# Mutating a minibinder against a DUF2493 protein

The surface this binder covers is made of helices, the strands beside them and a short loop. It mixes oily side chains, including leucines, methionines and a tryptophan, with positively charged arginines and a lysine. It belongs to a DUF2493 domain-containing protein from a Nitrospiraceae bacterium, and our 63-residue minibinder lays its first two helices across it.

Target sequence: MMWYLVSGSRDFPDESLVRETIRRVVQSTDTLLHGGARGVDTWCAEEAKQCGATVLHRPARWETYGRSAGMQRNTDMLKEVVEQADPYHVFLFWDGQSRGTAHMLLMVRKRKLPHTLILPE

Starting binder: QKESEKKFEKYIEDILAAFEGIIKKGDYPAFDKAWKEVMKAKKAGPEAFKEVLEKIRKEFAIN

Here is the predicted structure of the unmutated complex.
Amino acid sequence: MMWYLVSGSRDFPDESLVRETIRRVVQSTDTLLHGGARGVDTWCAEEAKQCGATVLHRPARWETYGRSAGMQRNTDMLKEVVEQADPYHVFLFWDGQSRGTAHMLLMVRKRKLPHTLILPE
Amino acid sequence: QKESEKKFEKYIEDILAAFEGIIKKGDYPAFDKAWKEVMKAKKAGPEAFKEVLEKIRKEFAIN
């Protein structure tokens, strides 16, 4: 039983790569945690649901944190998976430019947490 | 192919080194501002990119 935290660029160009990656690793006994953004988050949630896994959605609190809401949500999700799951893995689908995914990547790299970084071709 | 992967990993490592203080502090407005500067400098070229990263690293150095 594995927890997967997913993060990715809203405009990540390769939908099939994202979906294929998730479909190959997620099992029905697993949990997928995501932030609910368009693109990667939505694609991962759909694939995990089709695999029968538990899907947890953690939306950003834009009304409270404004422009910082995405980064606050990223910090909260990472804290949740680190404290609540054993084992876990972080998947990052990054276009090399997007701020939100960069934020998650840098936190994960600084703490040396288990993760996979996936770039478009 | 393998050379582009090594180049990309160095790109991430350089950014991480520059942003270490911002990440430690949890300063989201600083992250947002610094990220915009990095993306602008990246378009301007590798020397501008290195210069902006060093500026960020010094500004947010951990004491």

Nothing here is measured in the lab: all structures and effects on binding are model predictions. Each mutant is built from, and compared with, the best design so far, called the parent. Residues numbered up to 63 below are the binder's, and higher numbers are the target's.

## F8M

Problem: What happens when methionine replaces a phenylalanine early in helix 1?

Solution: F8M scores above the starting design and becomes the parent. F8 rests against the target's strand residues W94 and L117, plus L119, while M8 keeps only L119. The contacts don't explain the gain, though a flexible chain may fit more easily than a rigid ring.

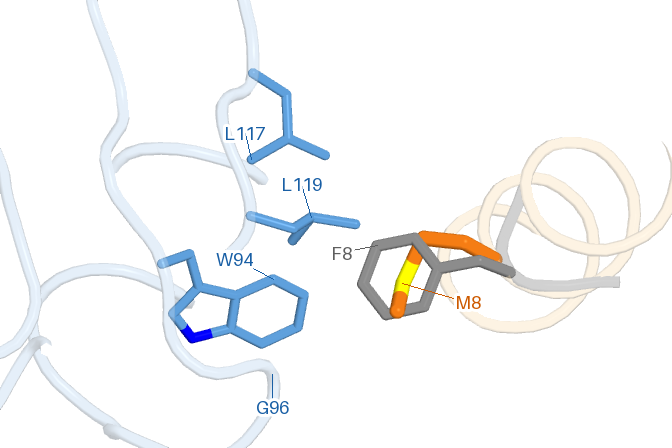
F8M near target W94, G96, L117 and L119, with the old side chain gray, the new one orange and the target's residues blue. Only one of the repeated predictions is pictured each time, with dashes for its possible hydrogen bonds; the text counts only contacts that most of the models share.

## K36F

Problem: How does swapping a helix 2 lysine for phenylalanine compare?

Solution: K36F scores level with the parent, which stays. The mutation removes a positive charge near the target's R67, but F36 finds no lasting partner. Any repulsion there seems to cost little.

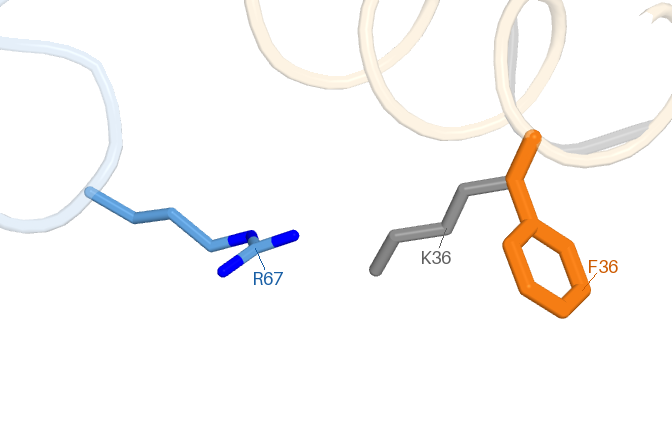
K36F beside target R67.

## Y11N+D32Y+W35L

Problem: What comes of giving up two aromatic residues and adding one?

Solution: This mutant scores far below the parent. The binder shifts its pose. Y11 and W35 both lose their hydrogen bonds to the target's loop backbone, at G96 and Q97 respectively. N11 has no stable contact, and L35 retains only W94 from tryptophan's broad footprint. Y32 gives up salt bridges to R67 and R99 and bonds to the Q97 backbone instead. Losing the grip on the loop is a plausible cause, but no mutation is isolated.

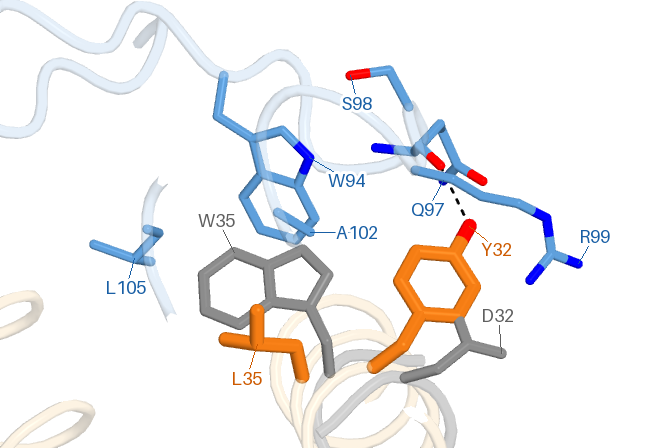
D32Y and W35L around target W94, Q97, R99 and A102, with the old binder laid onto the new pose.

## D32S+K40A+L53Q

Problem: How do two smaller side chains in helix 2 and a glutamine in helix 3 fare?

Solution: The combination is inferior by the score. S32 trades both salt bridges for a hydrogen bond to target R99, and Y11's bond to G96 disappears. Positions 40 and 53 never hold the target, so any effect from them is probably indirect, perhaps through the binder's fold.

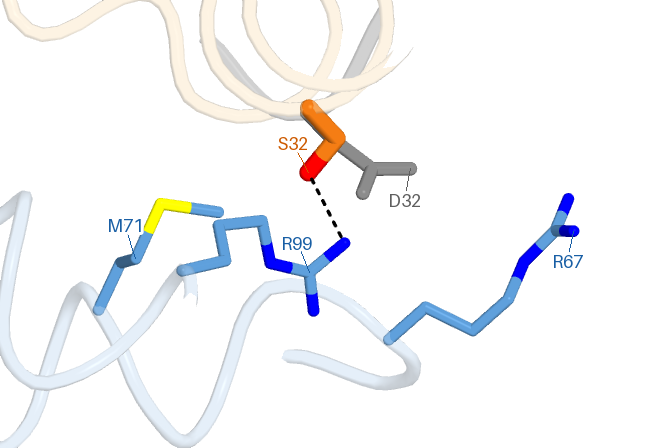
D32S with target R67, M71 and R99.

## E13T+E20Q+F31L

Problem: What if helix 1 loses two acids and helix 2 loses a ring?

Solution: The mutant scores below the parent. F31 sits among target M71, R99, H103 and L106, and the shorter leucine no longer reaches L106. T13 loses a marginal contact with R109, while Q20 gains a hydrogen bond to K110. An underfilled site at 31 may contribute, as may the loss of negative charge near a positive surface.

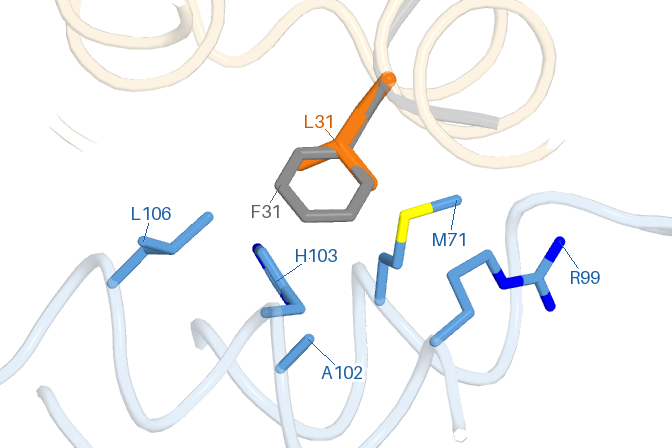
F31L among target M71, R99, A102, H103 and L106.

## L16W

Problem: What does tryptophan do in the middle of helix 1?

Solution: L16W is far inferior by the score. W16 meets the same target residues as leucine, L106, R109 and K110, and binder K24 even gains a contact with K110. These contacts don't account for the drop; the rigid double ring may be too bulky to sit comfortably against the target helix.

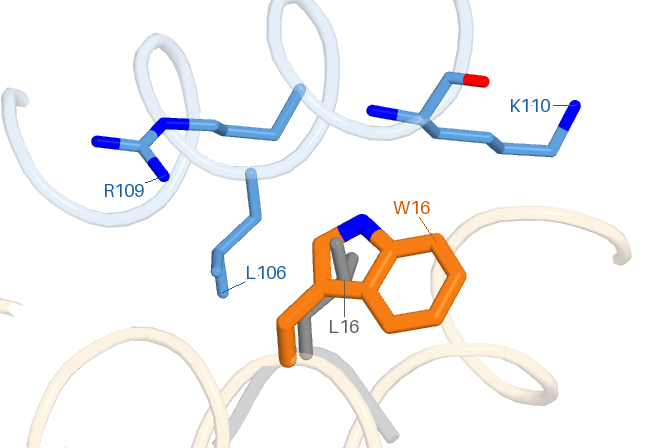
L16W against target L106, R109 and K110.

## I12M+E13Y+Y28E

Problem: How does the design respond to two helix 1 swaps and a new acid in helix 2?

Solution: It scores far below the parent. Y28 lies along target S68, M71 and Q72 and hydrogen-bonds to T75, whereas E28 keeps only M71. M12 exchanges R109 for L106, and Y13 has no consistent partner. The lost ring at 28 is a likely culprit, though the three effects can't be separated.

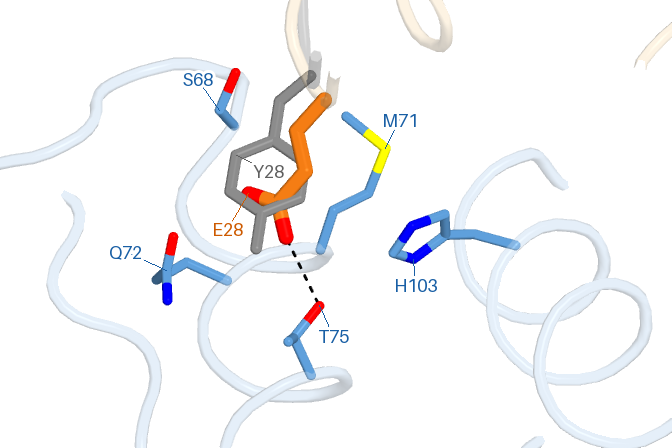
Y28E near target S68, M71, Q72 and T75.

## I12T

Problem: What follows when threonine replaces isoleucine in helix 1?

Solution: I12T scores below the parent. Isoleucine spans target W94, L105 and R109, while threonine reaches only L105. Both branch close to the backbone, but threonine is shorter and carries a hydroxyl, which suggests that this oily patch prefers more hydrocarbon.

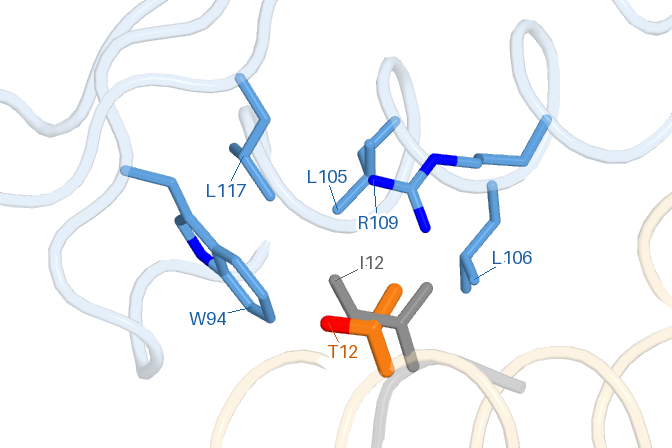
I12T with target W94, L105 and R109.

## Y11W+F31L+D32Y

Problem: Where do two larger side chains and one smaller one leave the design?

Solution: By the score, it is far inferior. The model cannot place the binder with confidence, so there are no new contacts to interpret. The mutations alter the parent's hold on target W94 and G96 and its packing around R99 all at once.

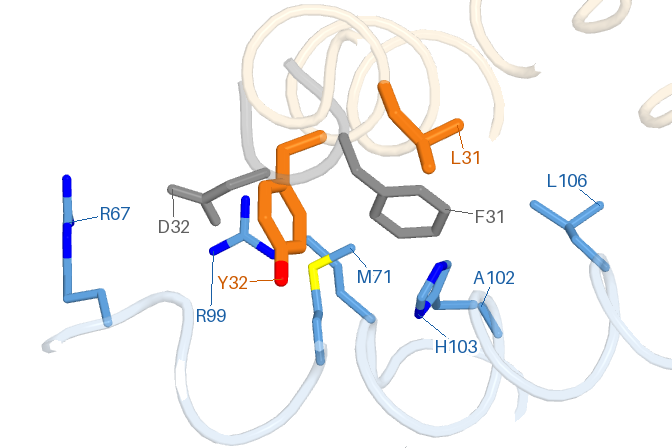
D32Y and F31L with target R67, M71, R99, H103 and L106.

## F19W+F31L+K36Q

Problem: What is the effect of enlarging one phenylalanine, shrinking another and neutralizing a lysine?

Solution: This mutant scores far below the parent. Its position on the target is uncertain. In the parent, F19 and F31 both touch target L106, so changing them together may spoil a shared hydrophobic cluster.

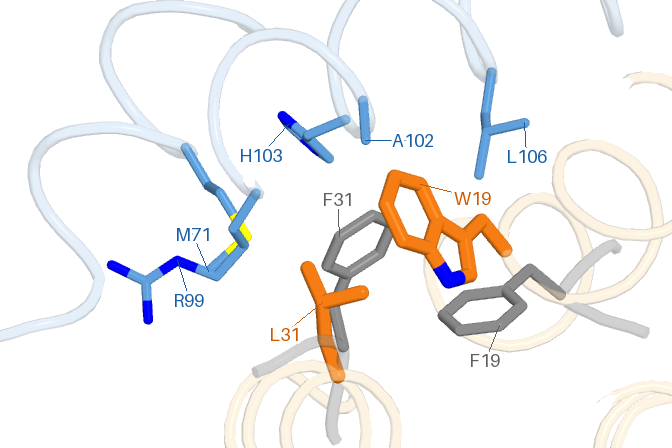
F31L and F19W near target M71, R99, H103 and L106, with the variant laid onto the earlier design's pose.

## Y11F+P29L+D32S

Problem: How do phenylalanine in helix 1 and leucine and serine in helix 2 compare?

Solution: The score is essentially unchanged, and the parent stays. F11 lacks the hydroxyl for bonding to target G96 but keeps its ring against W94. L29, like proline, only grazes S68. S32 hydrogen-bonds to R99, and Y28 picks up H103. In this combination, the G96 bond and the salt bridges at 32 appear dispensable.

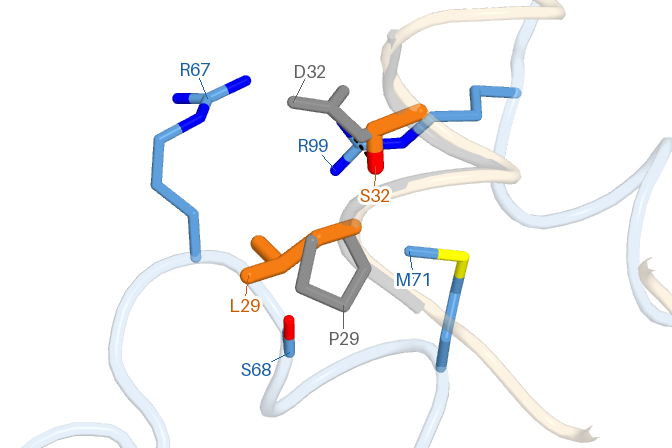
D32S and P29L beside target R67, S68 and R99.

## D32Y

Problem: What does tyrosine at 32 do alone?

Solution: D32Y scores on a par with the parent and is not kept. Its ring lies against target R67 and R99, perhaps replacing charge pairing with packing. The steep drops in the earlier D32Y mutants therefore seem to require their other mutations.

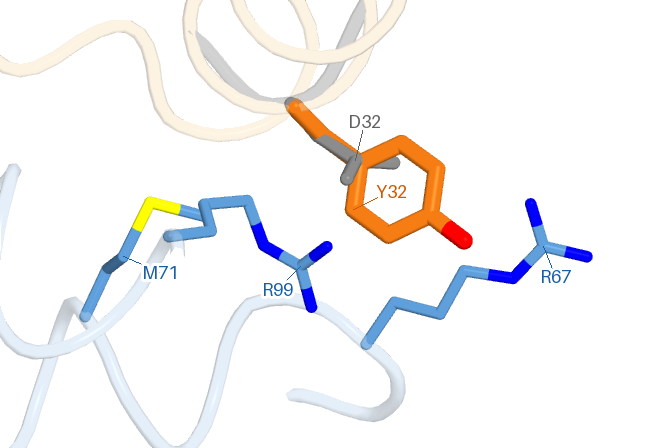
D32Y with target R67, M71 and R99.

## I23V+Y28M+F31V

Problem: What happens when three bulky side chains are trimmed?

Solution: The mutant is far inferior by the score. V23 keeps target L106 but loses M107 and K110, M28 loses Q72 and T75, and V31 merely brushes R99. Binder I12 and I15 also shed contacts, suggesting that the loosening spreads along the interface.

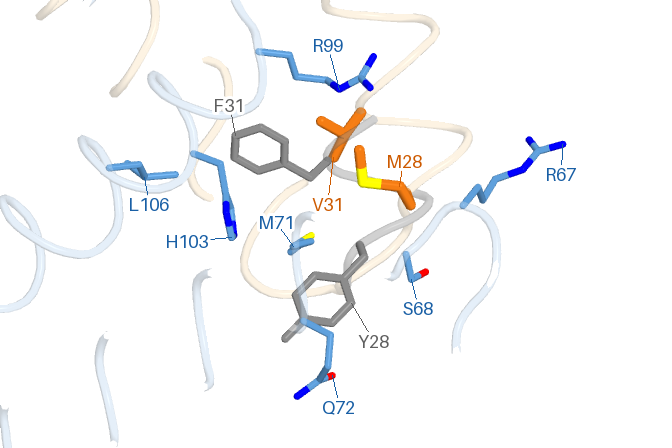
Y28M and F31V near target S68, M71, Q72, R99, H103 and L106.

## Y28F+F31L+K36L

Problem: How does helix 2 take three nonpolar replacements?

Solution: This one scores below the parent. F28 preserves tyrosine's packing but cannot hydrogen-bond to target T75, L31 again falls short of L106, and L36 has no regular partner. Every mutant with F31L has lost ground, which casts suspicion on it without isolating it.

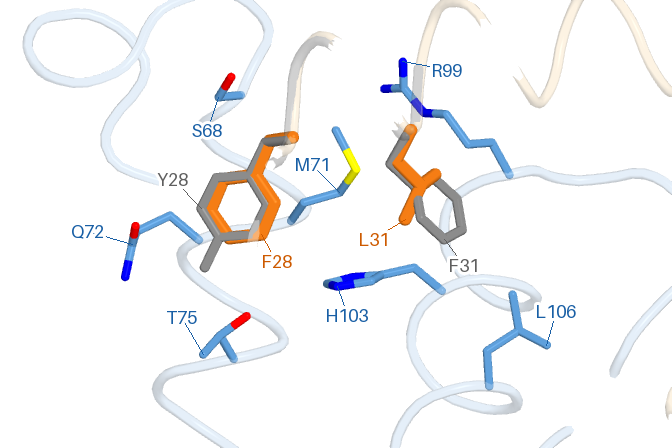
Y28F and F31L with target M71, Q72, T75, H103 and L106.

## E9D+L16R+Y28F

Problem: What results from a shorter acid, a new arginine and one less hydroxyl?

Solution: The score is about the same, so the parent remains. D9 preserves the salt bridge to target R109. R16 lets go of L106 but still lies against R109 and K110, perhaps bending where tryptophan cannot. F28 keeps its ring contacts, hinting that these matter more than the T75 bond. Y11 also loses W94 and G96 at no evident net cost.

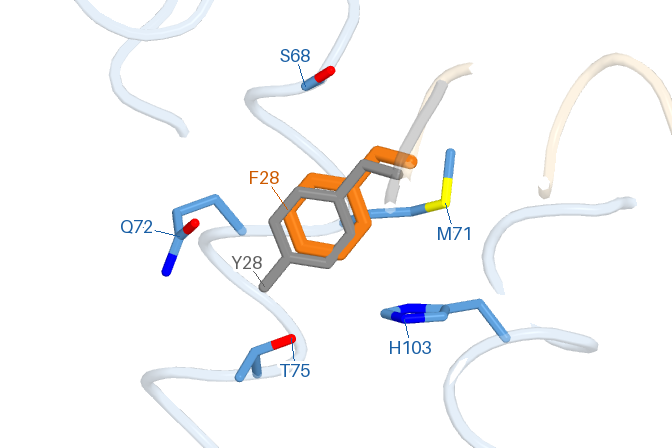
Y28F beside target S68, M71, Q72 and T75.

## I15H+E20Q+P29S

Problem: How do histidine, glutamine and serine fare together?

Solution: They score far below the parent. H15 still touches target L106, Q20 rests on K110, and S29 skims S68. Elsewhere, Y11 loses its G96 bond, I12 loses W94 and W35 loses packing on Q97. A polar ring beside oily L106 might unsettle the helix's fit, though the cause is unresolved.

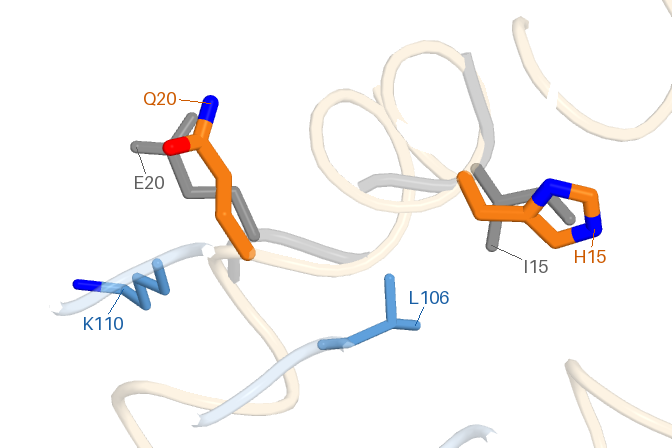
I15H and E20Q with target L106 and K110.

## Y11L+L16W+E20Y

Problem: What if helix 1 gives up one aromatic residue and gains two?

Solution: The result is far inferior by the score. L11 holds neither target W94 nor G96, W16 keeps leucine's partners, and Y20 only grazes K110. L16W causes a large drop alone and may be enough to explain this one.

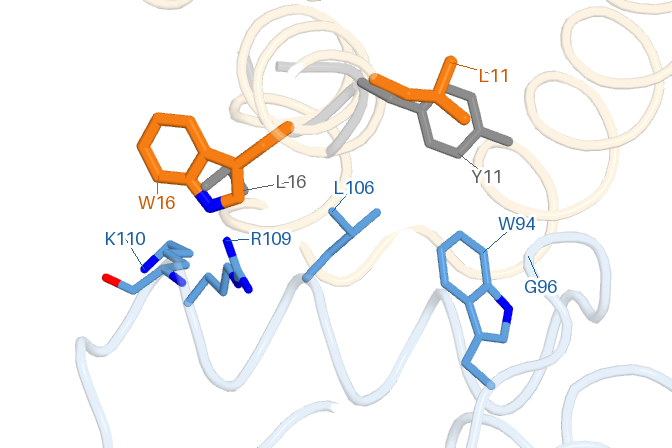
L16W and Y11L with target W94, G96, L106, R109 and K110.

## Q1N+I15L+D32S

Problem: How do two conservative swaps combine with serine at 32?

Solution: This mutant is superior by the score and becomes the parent. N1 has no stable target contact, L15 stays on L106, and S32 hydrogen-bonds to R99, while I12 loses W94 and I23 loses M107. The contacts offer no clear reason for the gain. Leucine favors helices more than isoleucine does, which may help, but no single mutation can take the credit.

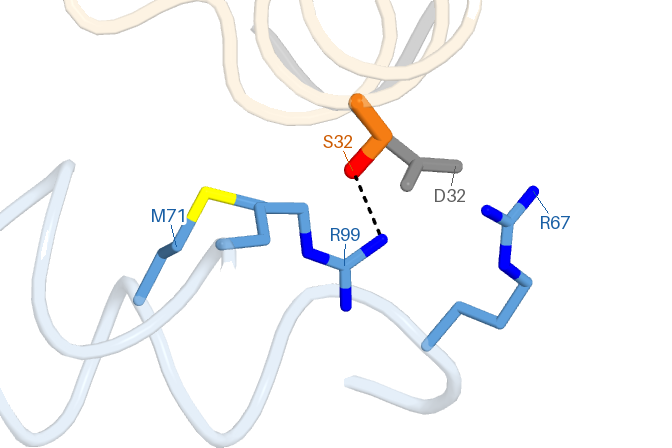
D32S beside target R67, M71 and R99.

## What this target wants

The best design is Q1N+F8M+I15L+D32S. It scores above the start and has a confidently predicted interface.

Final binder: NKESEKKMEKYIEDLLAAFEGIIKKGDYPAFSKAWKEVMKAKKAGPEAFKEVLEKIRKEFAIN

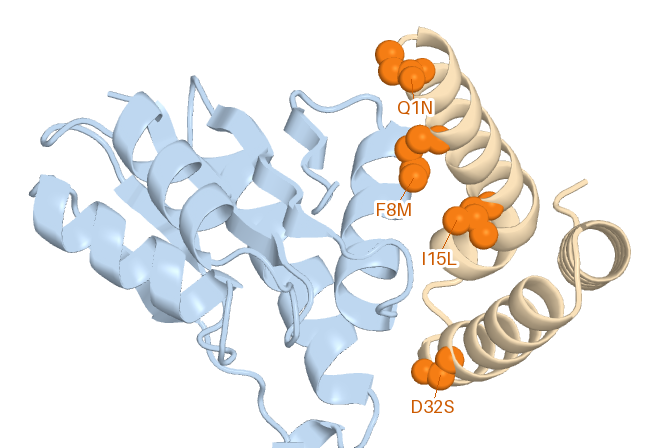
The whole final complex, with the target pale blue, the binder pale orange and side chains that differ from the start as orange spheres.

The predictions favor a hydrophobic stripe along helix 1: isoleucine at 12 against target L105, and L15, L16, F19 and I23 around L106. Methionine is preferred over phenylalanine at 8, and an acid at 9 pairs with R109. On helix 2, they favor an aromatic ring at 28 along M71 and Q72, phenylalanine at 31 reaching L106, and tryptophan at 35 on the Q97 loop, although this evidence comes from combined mutations.

There appears to be latitude elsewhere. Tyrosine or phenylalanine can serve at 11 and 28, position 32 can face R99 with aspartate, serine or tyrosine, and 36 need not be lysine.

The clearest things to avoid for predicted binding are tryptophan at 16 and threonine at 12. With less certainty, the predictions also argue against histidine at 15 and against removing the rings at 28, 31 and 35.